Client: My target is a bacterial four helix bundle protein: MSNNIIRDKSYKFALRIVKMYKYIVEEKKEYVLAKQLLRSGTSIGANVEEACAGQSKKDFISKLSIAQKESFETKYWLRLLKDSGIVEQRFVDSMLEDCEELIKIITKILVTTKANVK

The starting binder is a nanobody: QVQLVESGGALVQPGGSLRLSCAASGFTVSDYDMRWYRQAPGKEREWVATIFDGSDVTAYEDSVKGRFTISRDDARNTVYLQMNSLKPEDTAVYYCAKEDGSYDFGTRTQSWGQGTQVTVSS

In silico complex, binder last:
Amino acid sequence: MSNNIIRDKSYKFALRIVKMYKYIVEEKKEYVLAKQLLRSGTSIGANVEEACAGQSKKDFISKLSIAQKESFETKYWLRLLKDSGIVEQRFVDSMLEDCEELIKIITKILVTTKANVK
Amino acid sequence: QVQLVESGGALVQPGGSLRLSCAASGFTVSDYDMRWYRQAPGKEREWVATIFDGSDVTAYEDSVKGRFTISRDDARNTVYLQMNSLKPEDTAVYYCAKEDGSYDFGTRTQSWGQGTQVTVSS
Repeated sequence: MSNNIIRDKSYKFALRIVKMYKYIVEEKKEYVLAKQLLRSGTSIGANVEEACAGQSKKDFISKLSIAQKESFETKYWLRLLKDSGIVEQRFVDSMLEDCEELIKIITKILVTTKANVK
Repeated sequence: QVQLVESGGALVQPGGSLRLSCAASGFTVSDYDMRWYRQAPGKEREWVATIFDGSDVTAYEDSVKGRFTISRDDARNTVYLQMNSLKPEDTAVYYCAKEDGSYDFGTRTQSWGQGTQVTVSS
């Protein structure tokens, strides 16, 4: 049950999240919201990896559904950082683009996989 | 050395169709994420669609989903944006972008074309 595209894209997103975390901590001195973003943003890829390591379609769906929930939480933290004025809109909008791409991919995989479960 | 040349922009009526082309040189389009963006007058550039490297996996901004299709022709090293059911709000300069693979949080590190104008007017 390998899905190289979602594993690769979620890992690359996690790398960007780590860099944004460092920016918020070092340049904005905001630690609490930065930590929330870091946890949810890196959890997407962690749960994708768990889904791919599972031995059944039901386990895959369960873990990938968790990745989906983390991607929506990440979207929330990004919107909060933008709307609160802590992070420049241009930077947050760029991360939101990545997050939306992940949401679209994960959702498509879930729909397809659920349609194929007997 | 990397070059992206967009073409196919035109004036069309609402409900019409256009196909934009992004001819690439200096790299193989299938090795990179390729994206279309658009920028309307007085607005920020916005993401429209992505076709992911090594695959036919695509993603779309909600307002264009079902109307626009991004595709790739590896033999011609070209990316396309098929635009159907065009609306006046689709009026913008459309840009093709190549992901450069280095990741920075602030903005994507991407190479850009010069853009092609699409005008949808009643």

How does it sit on the target?

Consultant: The structures and outcomes here all come from computation, with no measured affinity behind them. Numbering is sequential along each chain, not by an antibody scheme.

The nanobody lies across a helical surface. At an acidic patch, binder R35 forms a salt bridge with target E101, and binder R108 pairs with target E97, D98 and E101. Binder Y37 and T50 hydrogen bond to E97 and E101 respectively, and binder W47 rests on both. Binder D33 and D53 pair with target K9, and binder D62 with target K104.

Binder F52 in CDR2 covers target I5, K9, E101 and I105, while F105 in CDR3 lies against target K19, M20, Y23 and F91. This design is the first parent, the running best against which a candidate is judged.

Client: What does the mutation V57S in CDR2 do?

Consultant: Predicted binding is reduced. The valine rests against target I5, whereas the serine candidate cannot be placed reliably. A small polar side chain probably gives up a useful hydrophobic contact.

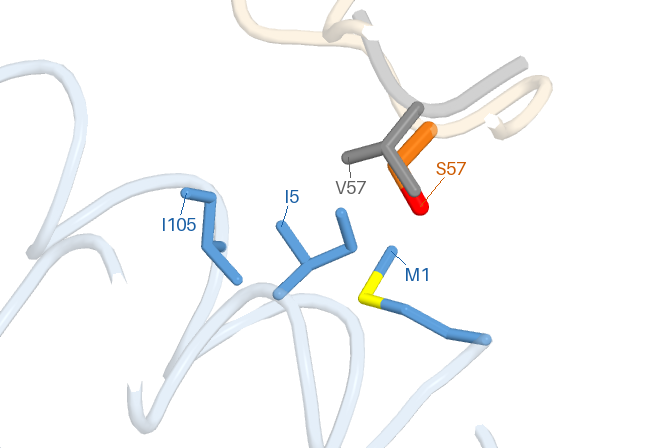
V57S near target M1, I5 and I105, with the old side chain in gray, the new one in orange and target residues in blue. The close-ups each come from a single predicted structure, whose polar contacts are dashed; a bond that most other predictions lack is treated as absent in the text.

Client: What about G106L/R108P in CDR3?

Consultant: That candidate scores below the parent. Binder G106 only grazes the target, but R108 has its salt bridges and a backbone hydrogen bond to target S94. No dependable pose emerges afterward. Proline removes the charge and restricts the backbone, a plausible cost, though the two mutations cannot be judged separately.

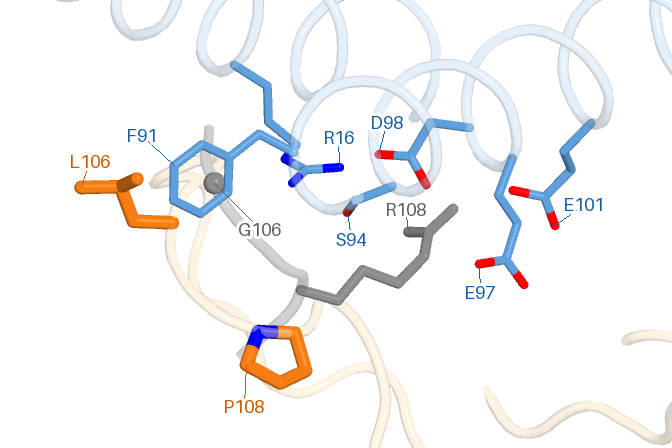
G106L/R108P with target R16, F91, S94, E97, D98 and E101.

Client: How does R35N in CDR1 fare?

Consultant: It ranks worse. Asparagine is shorter than arginine and neutral, so it cannot reproduce the salt bridge to target E101. That is the likely reason, although the candidate's own contacts are uncertain.

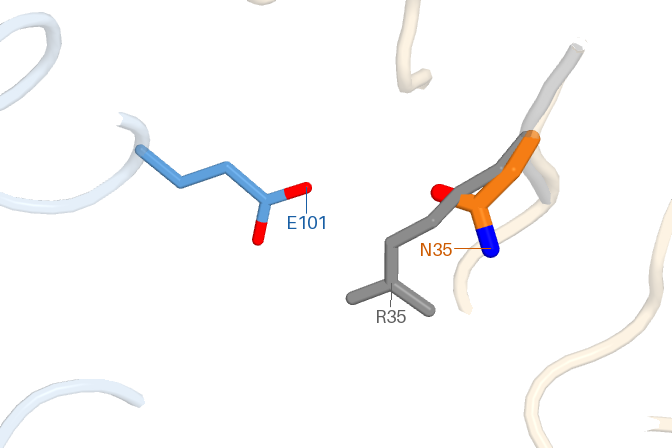
R35N beside target E101, with the candidate laid onto the parent's pose.

Client: And A59W/F105Y, in CDR2 and CDR3?

Consultant: The modelled interaction gets weaker. In the parent, A59 touches target K104, and F105 lies on the patch around target M20 and F91, with a backbone hydrogen bond to target R16. Tryptophan might crowd the first site, or the tyrosine hydroxyl might suit the second poorly. With both changed and no trustworthy pose, the cause stays open.

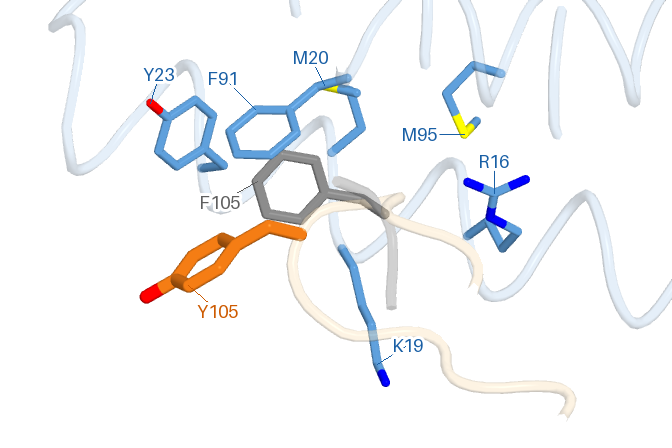
F105Y among target R16, K19, M20, Y23, F91 and M95.

Client: What happens with S55W in CDR2?

Consultant: It is inferior by the score. The small serine sits against target I5, and there may be too little room for an indole ring. The prediction does not settle where the tryptophan goes.

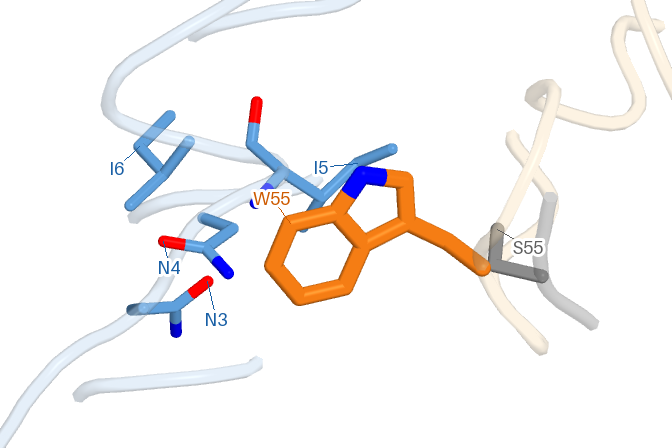
S55W near target N3, N4, I5 and I6, laid onto the parent's pose.

Client: And G106F in CDR3?

Consultant: Predicted binding is improved, and this becomes the parent. Where glycine made only glancing contact, F106 lies against target K19, M20, Y23 and F91, with backbone hydrogen bonds to target R16 and S94. Binder F105 gives up K19 and M20, and binder R108 is no longer close to the like charge of R16. Position 106 seems a good place from which to cover this largely hydrophobic patch with a ring.

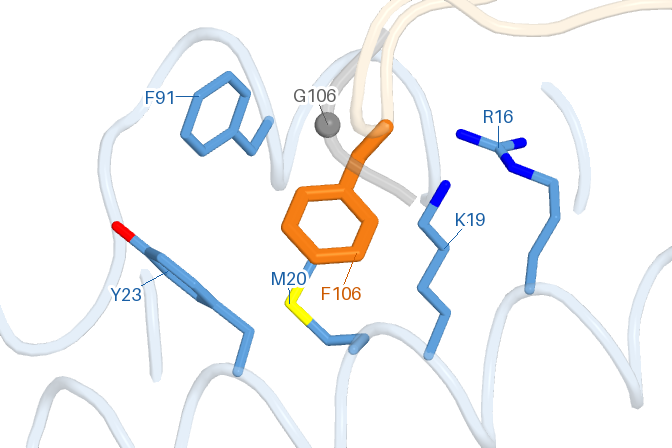
G106F with target R16, K19, M20, Y23 and F91.

Client: What does F106L/R108K do in that loop?

Consultant: It ranks worse than the new parent. Hydrophobic character and positive charge are both retained, yet the binder has no clear placement. Leucine may cover the patch around target Y23 less fully, and lysine may span target E97, D98 and E101 less well than arginine's broad guanidinium group. Either or both could matter.

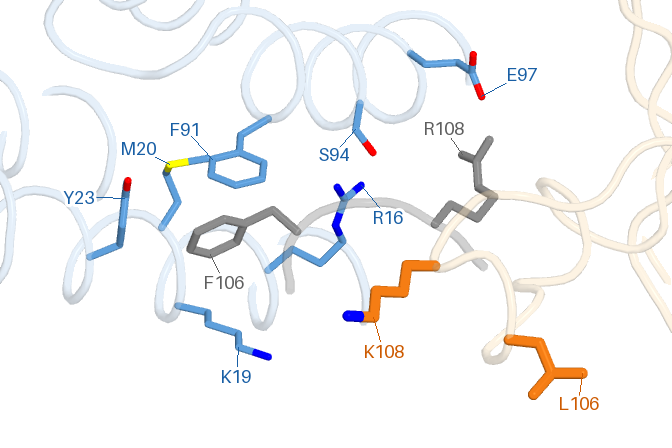
F106L/R108K laid onto the parent's pose, with target R16, K19, M20, Y23, F91, S94 and E97.

Client: How about R35Q in CDR1?

Consultant: Predicted binding is greatly reduced. The parent's salt bridge to target E101 is no longer possible, and no convincing arrangement replaces it. Glutamine is longer than asparagine but also neutral, which suggests that hydrogen bonding ability is no substitute for arginine's charge and reach.

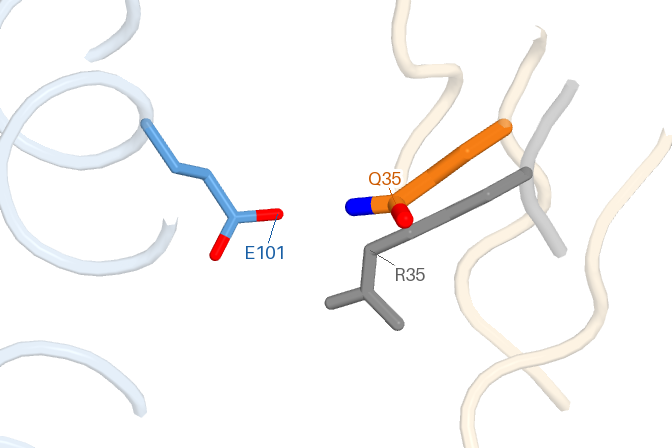
R35Q beside target E101.

Client: And R35Y/D53L, in CDR1 and CDR2?

Consultant: This candidate scores far below the parent. Its contacts cannot be read with confidence. In this parent D53 only brushes target I5 and K9, while R35 still pairs with target E101. Losing that pair would fit the other mutations at 35, but the leucine's share is unknown.

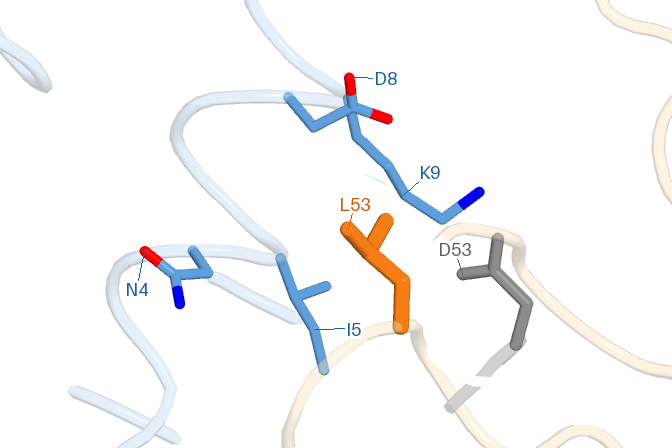
D53L near target N4, I5, D8 and K9.

Client: What about R35N/Y103E, in CDR1 and CDR3?

Consultant: The modelled interaction gets much weaker. Besides removing the arginine that meets target E101, it replaces a tyrosine that leans on target R16 and hydrogen bonds to target D98. Glutamate there could be repelled by D98, but the pose is unresolved and its effect is not isolated.

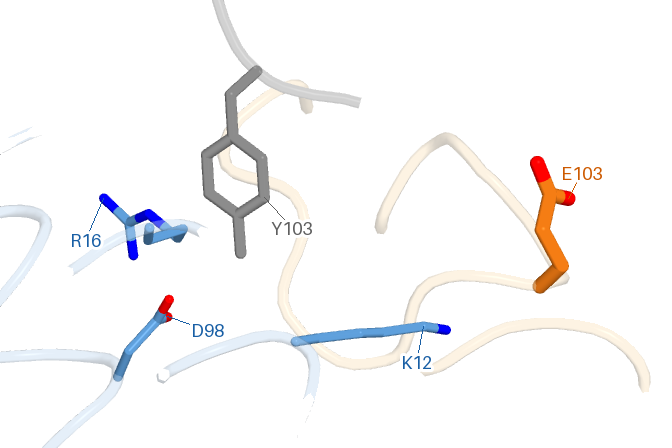
Y103E with target K12, R16 and D98, laid onto the parent's pose.

Client: What comes of T50K in CDR2?

Consultant: It ranks far worse. Threonine fits against target E101 and hydrogen bonds to it, while the lysine candidate finds no reliable fit. A positive charge beside glutamate sounds attractive, but lysine is probably too long for a spot that a short side chain already reaches.

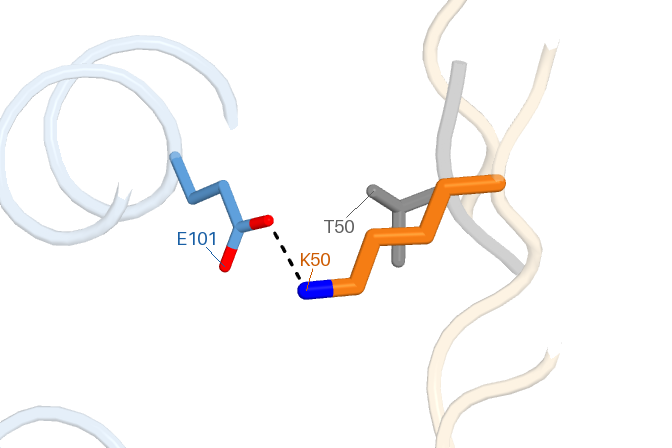
T50K beside target E101.

Client: And S102D/T107P in CDR3?

Consultant: The modelled interaction gets much stronger, so both mutations join G106F in the parent. S102 had no steady contact, and D102 only skims target R16. T107 lightly touched the target, whereas P107 rests on target F91.

Elsewhere, binder E99 gains a salt bridge to target R16, and binder F105 a backbone hydrogen bond to it. Binder F106 reaches target M95 but loses its backbone hydrogen bonds. Proline may steady a favorable loop shape, and aspartate may complement R16, but neither can be credited alone.

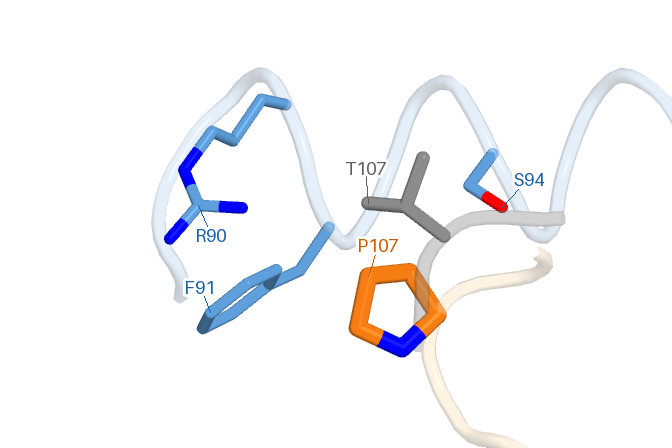
T107P with target R90, F91 and S94.

Client: How does D33Y in CDR1 do?

Consultant: By the score, it is far inferior. The salt bridge to target K9 disappears, the tyrosine meets and hydrogen bonds to target D98, and the binder shifts. Binder R35 switches from target E101 to E97, which binder T50 and F52 now also contact and binder Y37 loses. D33 appears to help hold the interface in register.

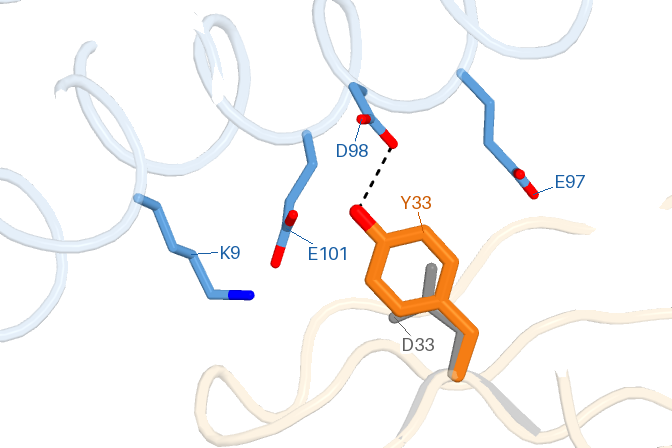
D33Y with target K9, E97, D98 and E101, with the parent laid onto the candidate's pose.

Client: What about R108S in CDR3?

Consultant: Predicted binding is sharply reduced. The arginine pairs with target E97, D98 and E101, and the serine candidate has no well-defined pose. Although R108 sits near the positive target R16 in this parent, its salt bridges seem to outweigh any repulsion.

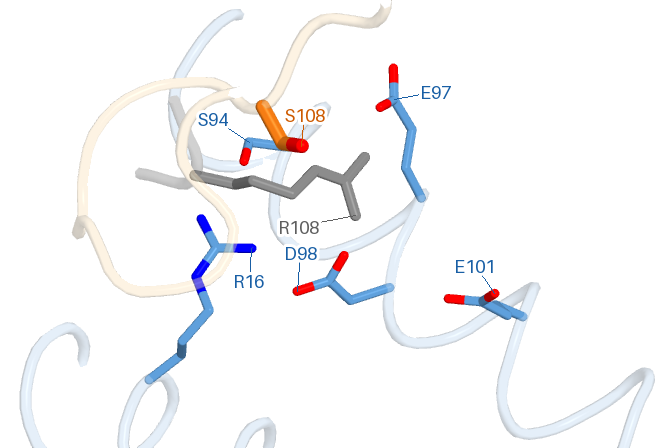
R108S with target R16, S94, E97, D98 and E101.

Client: And V57I in CDR2?

Consultant: It scores below the parent. Valine and isoleucine both lie against target I5, so the contacts do not explain the difference.

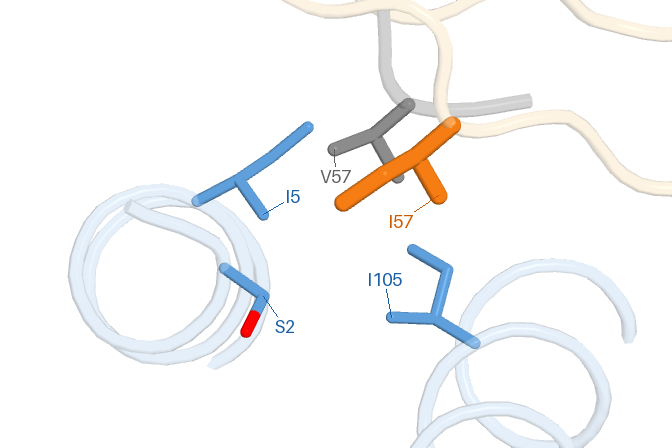
V57I near target S2, I5 and I105.

Client: What does F52W in CDR2 do?

Consultant: It ranks better and is kept. In the parent, phenylalanine touches target K9, E101 and I105. Tryptophan covers target I5, I6, K9, L102 and I105, and hydrogen bonds to E101. The indole's larger surface and NH donor plausibly suit a hydrophobic patch bordered by an acid.

Around it, binder W47 gains target K104, and binder V57 moves from target I5 to I105. Binder F105 loses its backbone hydrogen bond to target R16, and binder R108 its salt bridge to E101.

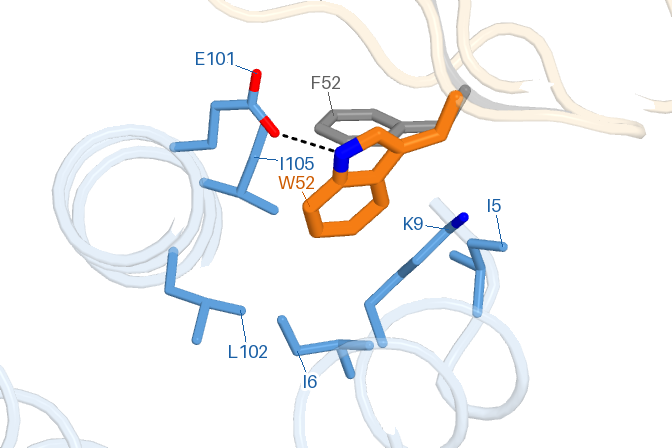
F52W among target I5, I6, K9, E101, L102 and I105.

Client: Which design is best overall?

Consultant: The one carrying F52W/S102D/G106F/T107P: QVQLVESGGALVQPGGSLRLSCAASGFTVSDYDMRWYRQAPGKEREWVATIWDGSDVTAYEDSVKGRFTISRDDARNTVYLQMNSLKPEDTAVYYCAKEDGDYDFFPRTQSWGQGTQVTVSS

It scores far above the starting design, and its interface is predicted with confidence.

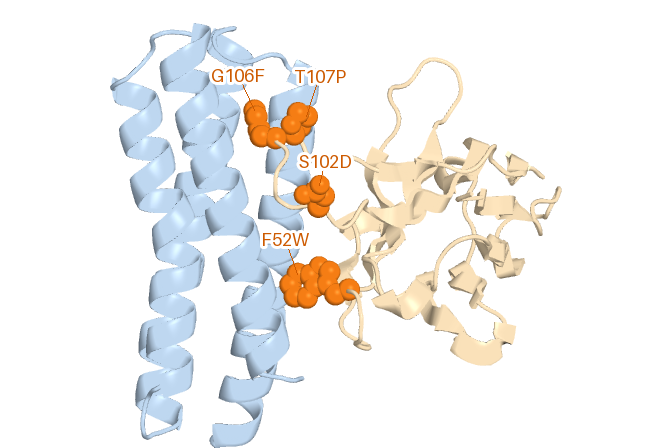
The whole final complex, with the target in pale blue, the binder in pale orange and the side chains of F52W/S102D/G106F/T107P as orange spheres.

Client: So what does this target want from a binder?

Consultant: The predictions favor matched charges flanked by aromatic packing. Binder R35 pairs with target D98 and E101, and binder R108 with target E97 and D98, supported by binder Y37, W47 and the short, hydrogen bonding T50. Binder acids D33, D62 and E99 meet target K9, K104 and R16 respectively, although only D33 among them is tested by mutation.

On one side, they favor tryptophan at binder 52, against target I5, I6, L102 and I105. On the other, they favor phenylalanine at binder 106, against target M20, Y23, F91 and M95, with binder D102 and P107 taken together in that loop.

They argue against replacing either arginine, trading binder D33 for tyrosine, or putting lysine at 50 or tryptophan at 55. At binder 57, valine is preferred to both the smaller serine and the larger isoleucine.